Engineer: A helix on this target carries a proline, with acidic residues close by on either side. The target is a DUF2513 domain-containing protein from Pseudoramibacter, or possibly one domain of it, with this sequence: MKLNNDCVRDILLCIEGLSFGQTLEIPDLLNAYPQYSEDELTYTCLKLSEANLIECQIYTYINMSVPGISRIMDLTSEGHQFINKIRDKTVWAKIKSKLPEAVINSIPALIQAINSLAMK

The starting minibinder, 64 residues long, is: DYYYFIYMQAYRFLRKKEKATKGSSKKAKKRRKKLKRLQQILMATYKMNPSLVEAAAVLLMAAA

A model of the two together, with the target as the first chain:
Amino acid sequence: MKLNNDCVRDILLCIEGLSFGQTLEIPDLLNAYPQYSEDELTYTCLKLSEANLIECQIYTYINMSVPGISRIMDLTSEGHQFINKIRDKTVWAKIKSKLPEAVINSIPALIQAINSLAMK
Amino acid sequence: DYYYFIYMQAYRFLRKKEKATKGSSKKAKKRRKKLKRLQQILMATYKMNPSLVEAAAVLLMAAA
Repeated sequence: MKLNNDCVRDILLCIEGLSFGQTLEIPDLLNAYPQYSEDELTYTCLKLSEANLIECQIYTYINMSVPGISRIMDLTSEGHQFINKIRDKTVWAKIKSKLPEAVINSIPALIQAINSLAMK
Repeated sequence: DYYYFIYMQAYRFLRKKEKATKGSSKKAKKRRKKLKRLQQILMATYKMNPSLVEAAAVLLMAAA
């Protein structure tokens, strides 16, 4: 499945908006972002977790071919740093216009590229 | 988690029914609104006490 970088930003903003001790489930994200499918939201959360930007609980049930997400708990320190750099819509649009699509659609590459831009 | 599995199955059922209700008629809008309310009740039930979700799923799916 191809990564949707706007879905990445939307999920990170949603998690940041949680009160202390609150969690999200996939239905919460589906309700907030009806433009994304359950599969796209699940895939994006898995990639965010692999990149160490979010904390979530991943489950595999009998007869599942792919992992599921039962609970999304928080941003990591890296997640907070990352969302701070892309929160502004105008900044995000400029980043997307300046970087190759292969970079924008890879969370590890996007992190490195944004960090390089911030250091100047 | 057993209760999360029940929750997701019930949520997918209610959401599928809502999305299948097409049109701009008053009746279609009222039915979509009802189905959205059933989804919200299911979500609130799971957040409040996941162990209640099995009974809630039966009642909410029957009301759909």

Analyst: That proline is the target's Pro27, between Glu25 and Asp28. The site also includes Leu30, Glu38 and a patch around Tyr59, Tyr61 and Ser70, and the binder meets it mainly with its first two helices. Every structure and binding verdict here comes from computation, not experiment.

Engineer: Each round mutates the incumbent, the best design so far. What about Y11Q+R12L+M43L? The binder's Tyr11 rests on Pro27, its Arg12 forms a salt bridge with Glu38, and its Met43 touches Pro27 and Asp28.

Analyst: The variant ranks far lower, with no reliable placement on the target. Leucine cannot keep the salt bridge and glutamine offers no ring to the proline, but the blame cannot be divided.

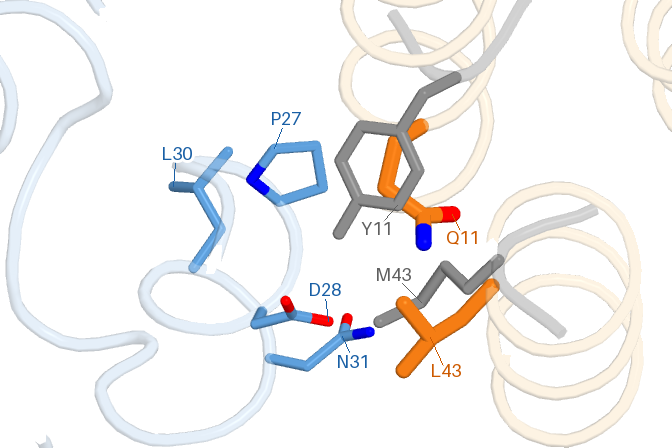
M43L and Y11Q near the target's Pro27, Asp28, Leu30 and Asn31, with old side chains gray, new ones orange and target residues blue. Only one of the repeated predictions is pictured each time, with dashes for its possible hydrogen bonds; the text counts only contacts that most of the models share.

Engineer: And Y4F+Y7W+R15G? On the binder, Tyr4 lies against Glu25, Ile69 and Ser70 and hydrogen-bonds to the Ile69 backbone. Tyr7 covers Glu25 and Pro27, and Arg15 leans on Leu30.

Analyst: Computed binding drops sharply, and the pose becomes uncertain. The lost hydroxyls, the bulkier tryptophan or a helix loosened by glycine could each contribute.

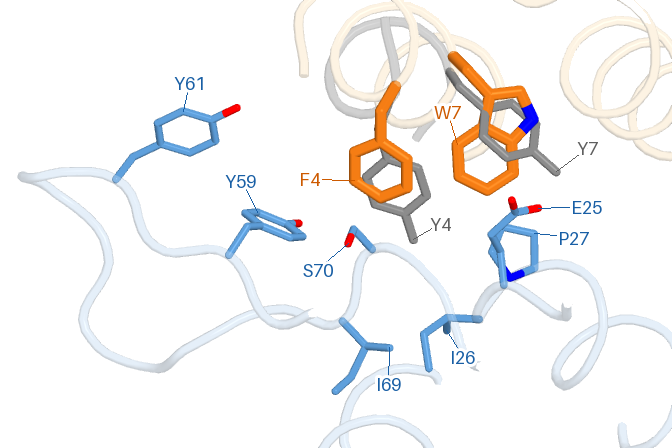
Y4F and Y7W beside the target's Glu25, Pro27, Ile69 and Ser70.

Engineer: How does K47R fare? The binder's Lys47 bridges Glu25 and Asp28 and hydrogen-bonds to the Thr23 backbone.

Analyst: It ranks lower, without a dependable pose. The charge is retained, so shape may matter: lysine's compact amino group probably fits among those partners better than arginine's broad, flat tip.

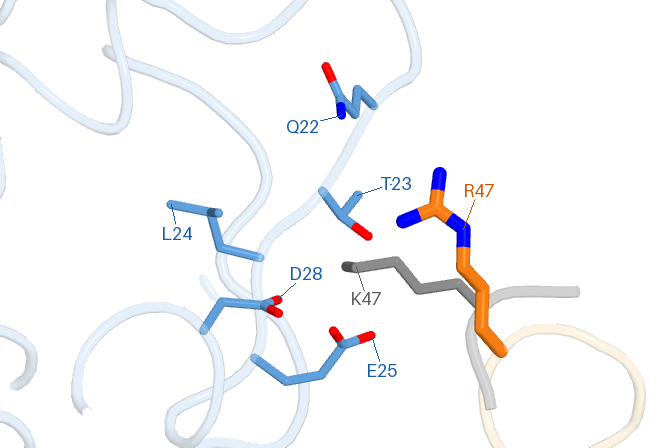
K47R with the target's Thr23, Glu25 and Asp28.

Engineer: Take Y4N+R12L, which replaces the binder tyrosine by Ile69 and the arginine paired with Glu38.

Analyst: That comes out far behind in the prediction, and no convincing complex forms. Both the ring packing and the salt bridge are given up, so neither mutation can be judged alone.

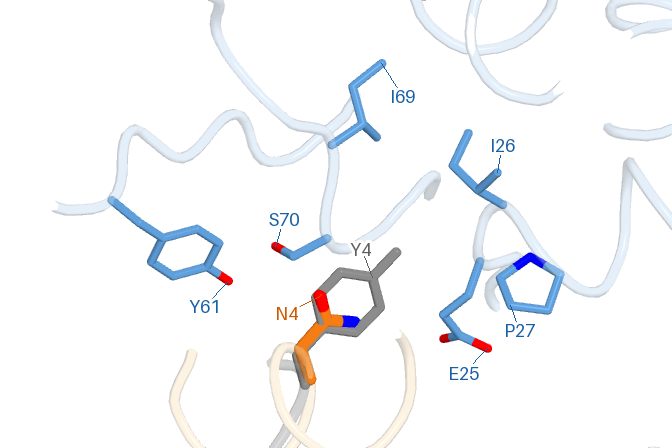
Y4N, laid onto the incumbent's pose, near the target's Glu25, Ile69 and Ser70.

Engineer: What of Y4L+R15M+Y46N? Besides the binder's Tyr4 at Ile69 and Arg15 at Leu30, this changes its Tyr46, which lies against Glu25.

Analyst: The modelled interface deteriorates badly, leaving the binder's position unclear. Removing both rings beside Glu25 may leave too little surface to hold it.

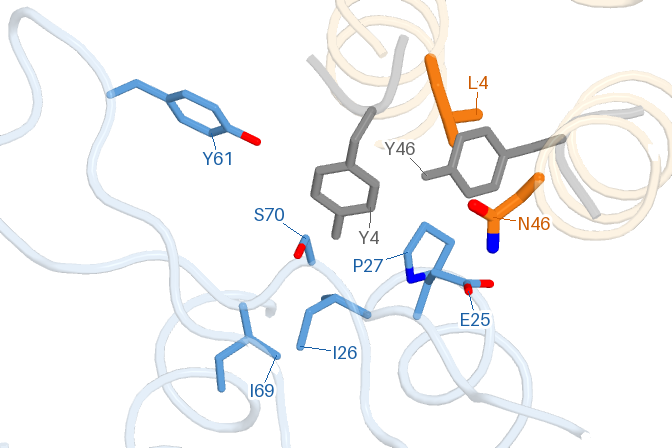
Y4L and Y46N, laid onto the incumbent's pose, around the target's Glu25, Ile69 and Ser70.

Engineer: Y7F only removes the hydroxyl from the binder's ring over Glu25 and Pro27. What happens?

Analyst: It ranks far worse and has no trustworthy pose. The hydroxyl may suit the polar surroundings of Glu25, but it makes no steady hydrogen bond to the target, so the contacts do not explain a loss this large.

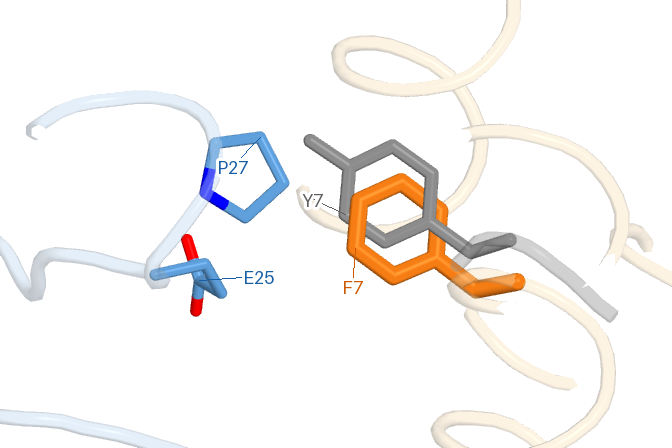
Y7F against the target's Glu25 and Pro27.

Engineer: And Y7Q+R15K, changing that same ring and the binder arginine on Leu30?

Analyst: Predicted binding falls steeply, again with no settled arrangement. Glutamine is polar but lacks an aromatic face, which Pro27 may need, though R15K could share the blame.

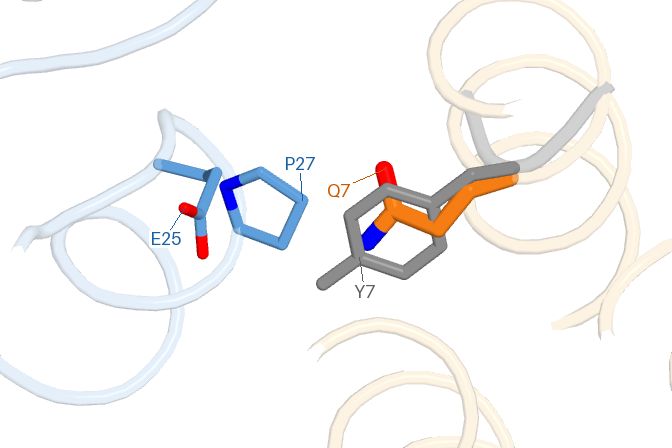
Y7Q, laid onto the incumbent's pose, beside the target's Glu25 and Pro27.

Engineer: What does V53A do? Val53 sits in the binder's third helix and has no lasting contact with the target.

Analyst: It ranks higher and becomes the incumbent. Ala53 does not engage the target either. Elsewhere, the binder's Asp1 gains a hydrogen bond to Ser70, while its Tyr7 loses touch with Glu25. Alanine favors helices more than valine does, so the effect may come through the binder's fold.

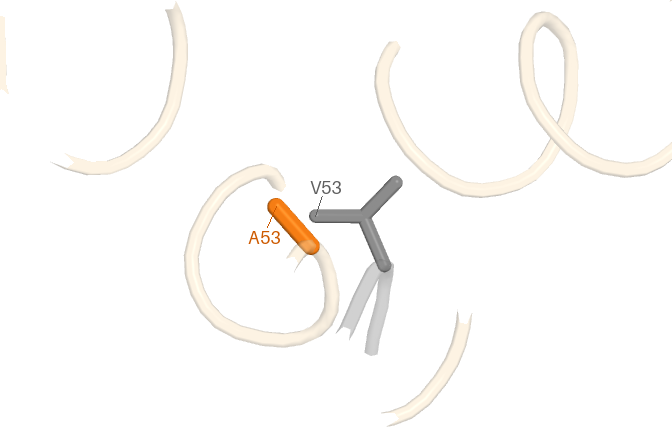
V53A, with no target residue close enough to be drawn.

Engineer: On that background, consider Y4N+F5Y. The binder's Tyr4 now touches Tyr59 as well as Glu25, Ile69 and Ser70, still bonding to the Ile69 backbone, and its Phe5 rests on Tyr61.

Analyst: The modelled interface improves, and both mutations are carried forward. Asn4 sits against Tyr59 and Ser70, hydrogen-bonding to Tyr59 and the Ser70 backbone. Tyr5 spreads across Tyr59, Tyr61 and Met64 and hydrogen-bonds to Asn63. Tyr7 regains Glu25, while Asp1 loses its bond to Ser70.

A small amide beside a ring seems to suit this partly polar, partly aromatic patch, though neither gets sole credit. The earlier loss with Y4N may therefore reflect R12L, or the absence of Tyr5 and Ala53.

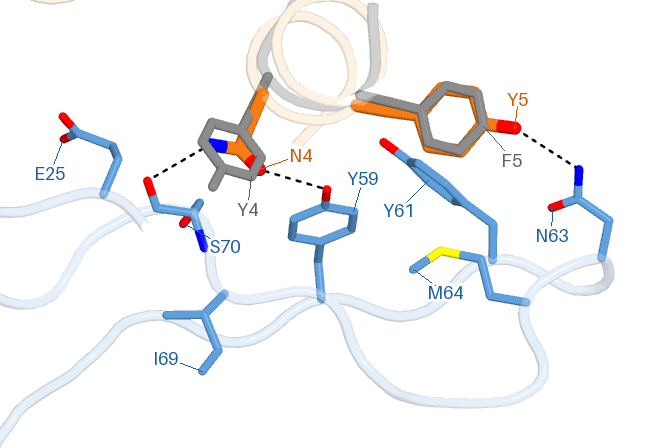
Y4N and F5Y among the target's Tyr59, Tyr61, Asn63, Met64 and Ser70.

Engineer: How about Y11F+V58K? The binder's Tyr11 lies on Pro27 and now hydrogen-bonds to the target's Asn31. Val58, in the third helix, makes no regular target contact.

Analyst: The pair ranks much lower, and its placement is unreliable. The hydroxyl's bond is gone, and lysine might disturb the binder's own packing. This round cannot separate the two.

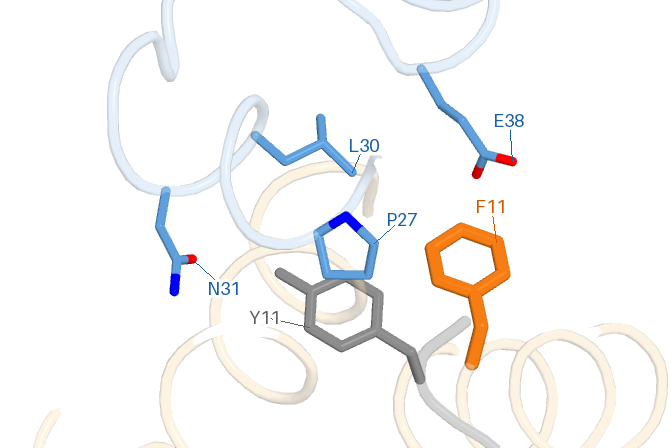
Y11F, laid onto the incumbent's pose, near the target's Pro27, Leu30 and Asn31.

Engineer: And D1R+Y2H? The binder's Asp1 touches Tyr59 and Ser70 and forms a salt bridge with Arg71. Both it and Tyr2 hydrogen-bond to Tyr61 through their backbones.

Analyst: Computed binding goes down a long way, with no clear pose. Backbone bonds could in principle survive either swap, so a positive charge facing the target's Arg71 is the likelier problem, although Y2H is not ruled out.

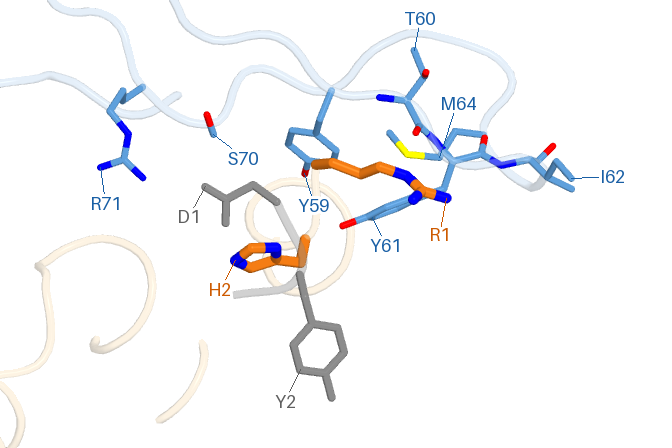
D1R and Y2H, laid onto the incumbent's pose, by the target's Tyr59, Tyr61, Ser70 and Arg71.

Engineer: What comes of M8R+R12K+R15V? The binder's Met8 nestles against Ile26 and Pro27, Arg12 touches and pairs with Glu38, and Arg15 reaches Leu30.

Analyst: It comes out far behind in the prediction and finds no consistent position. Plausibly, arginine brings charge into a nonpolar spot, lysine pairs differently with Glu38, and valine falls short of Leu30.

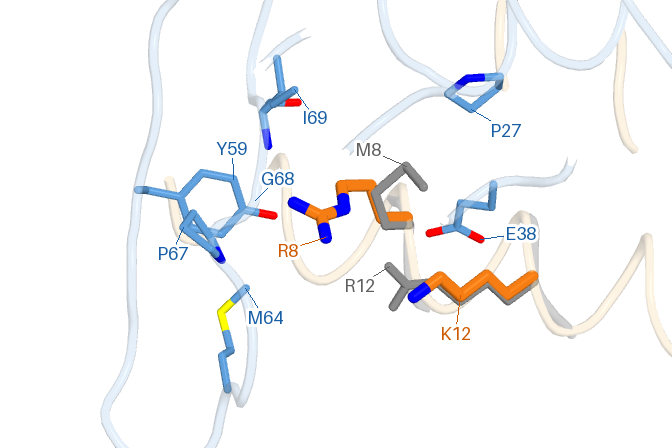
M8R and R12K, laid onto the incumbent's pose, near the target's Pro27, Glu38 and Ile69.

Engineer: What about Y7L, at the binder tyrosine covering Glu25 and Pro27?

Analyst: That ranks far worse. Leu7 keeps no steady hold on the target. The binder's Met43 also leaves Asp28, and its Lys47 loses the salt bridge to Glu25. Tyrosine may help seat both helices, and since phenylalanine also loses, a nonpolar side chain alone seems insufficient.

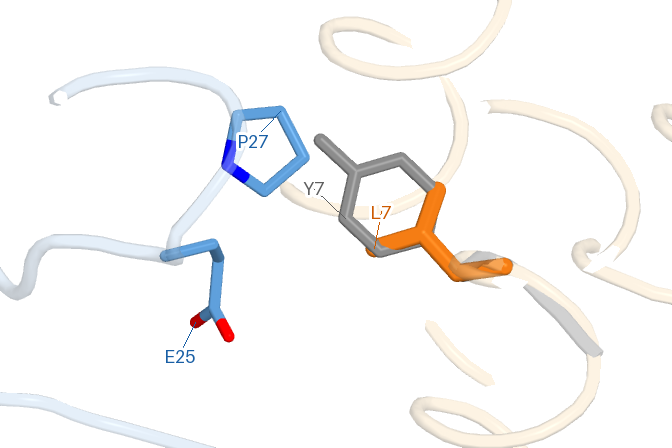
Y7L beside the target's Glu25 and Pro27.

Engineer: Consider F13Y+Q39M+Y46F. The binder's Phe13 and Gln39 have no persistent target contacts, while its Tyr46 lies against Glu25.

Analyst: The modelled interface deteriorates severely, and the pose is doubtful. Tyr46's hydroxyl may suit its acidic neighbor, but the other mutations could equally upset the fold.

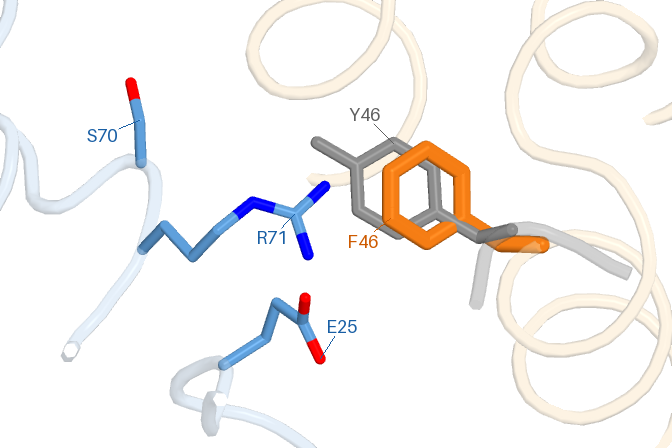
Y46F with the target's Glu25, Ser70 and Arg71.

Engineer: And Y11R+M43E+K47I? The binder's Tyr11 meets the target's Pro27 and Asn31, its Met43 touches those and Asp28, and its Lys47 links Thr23, Glu25 and Asp28.

Analyst: The variant ranks far lower, with no credible docking. Isoleucine cannot form salt bridges, glutamate would put a negative charge beside Asp28, and Pro27 loses a ring. Any of these might be costly.

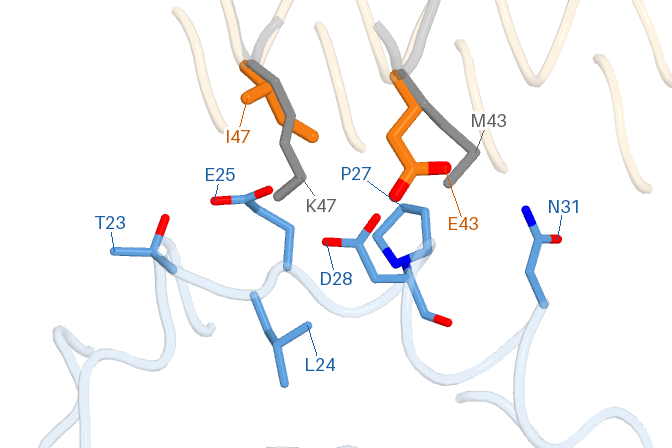
K47I and M43E, laid onto the incumbent's pose, near the target's Thr23, Glu25, Pro27 and Asp28.

Engineer: How does Y11F+R31K+A55P turn out? The binder's Tyr11 still rests on Pro27 and bonds to the target's Asn31. Its own Arg31, in the second helix, and Ala55, in the third, have no steady target contacts.

Analyst: Computed binding goes up, and all three mutations enter the incumbent. Phe11 gives up the hydrogen bond but lies against Leu30 as well as Pro27, a fitting nonpolar surface for a plain ring. Lys31 and Pro55 stay out of the interface, and Asp1 recovers its bond to Ser70.

The gain cannot be assigned to one mutation. Still, Phe11 is tolerated here, which casts suspicion on V58K in the earlier pair.

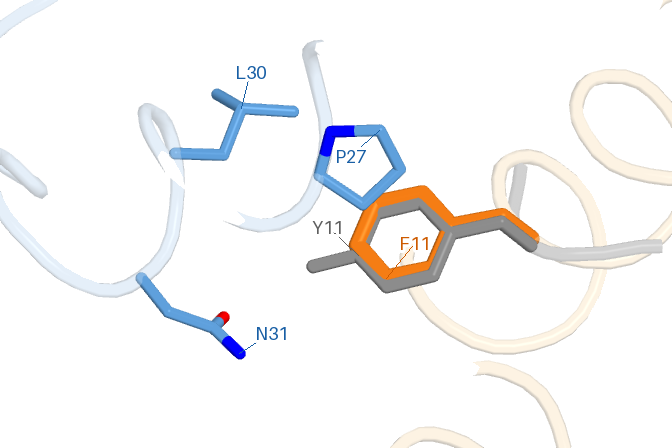
Y11F against the target's Pro27, Leu30 and Asn31.

Engineer: Which design is best overall?

Analyst: That one, carrying Y4N+F5Y+Y11F+R31K+V53A+A55P. It ranks far higher than the start, and its interface is predicted with confidence. Its sequence is: DYYNYIYMQAFRFLRKKEKATKGSSKKAKKKRKKLKRLQQILMATYKMNPSLAEPAAVLLMAAA

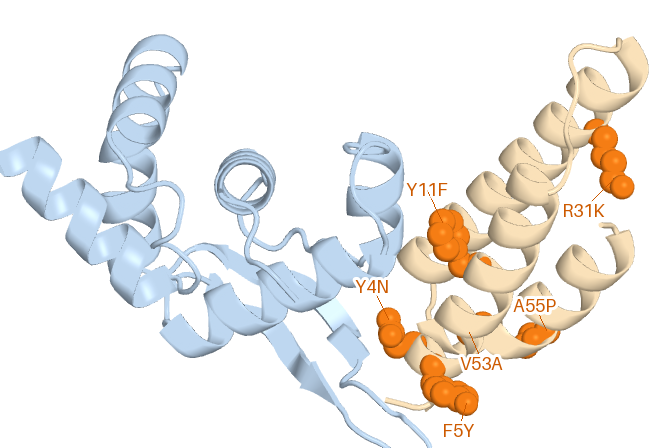
The whole final complex, with the target pale blue, the binder pale orange and side chains that differ from the start as orange spheres.

Engineer: So what does this target want from a binder?

Analyst: The predictions favor rings and methionines around Pro27, supplied by the binder's Tyr7, Phe11, Met8 and Met43. They favor lysine at binder position 47 for Glu25 and Asp28, with Tyr46 alongside. Single mutations support Tyr7 and Lys47 most directly, since even phenylalanine at 7 and arginine at 47 rank lower.

At the target's Tyr59, Tyr61 and Ser70, they favor Asp1, a small hydrogen-bonding Asn4 and an aromatic Tyr5. Arg12 opposite Glu38 and the long Arg15 on Leu30 look worth keeping, although they change only in combinations. Away from the interface, Ala53 helps the prediction.

On the weaker evidence of combined mutations, the predictions argue against charge at binder position 8, an acid at 43, a base at 1 and lysine at 58.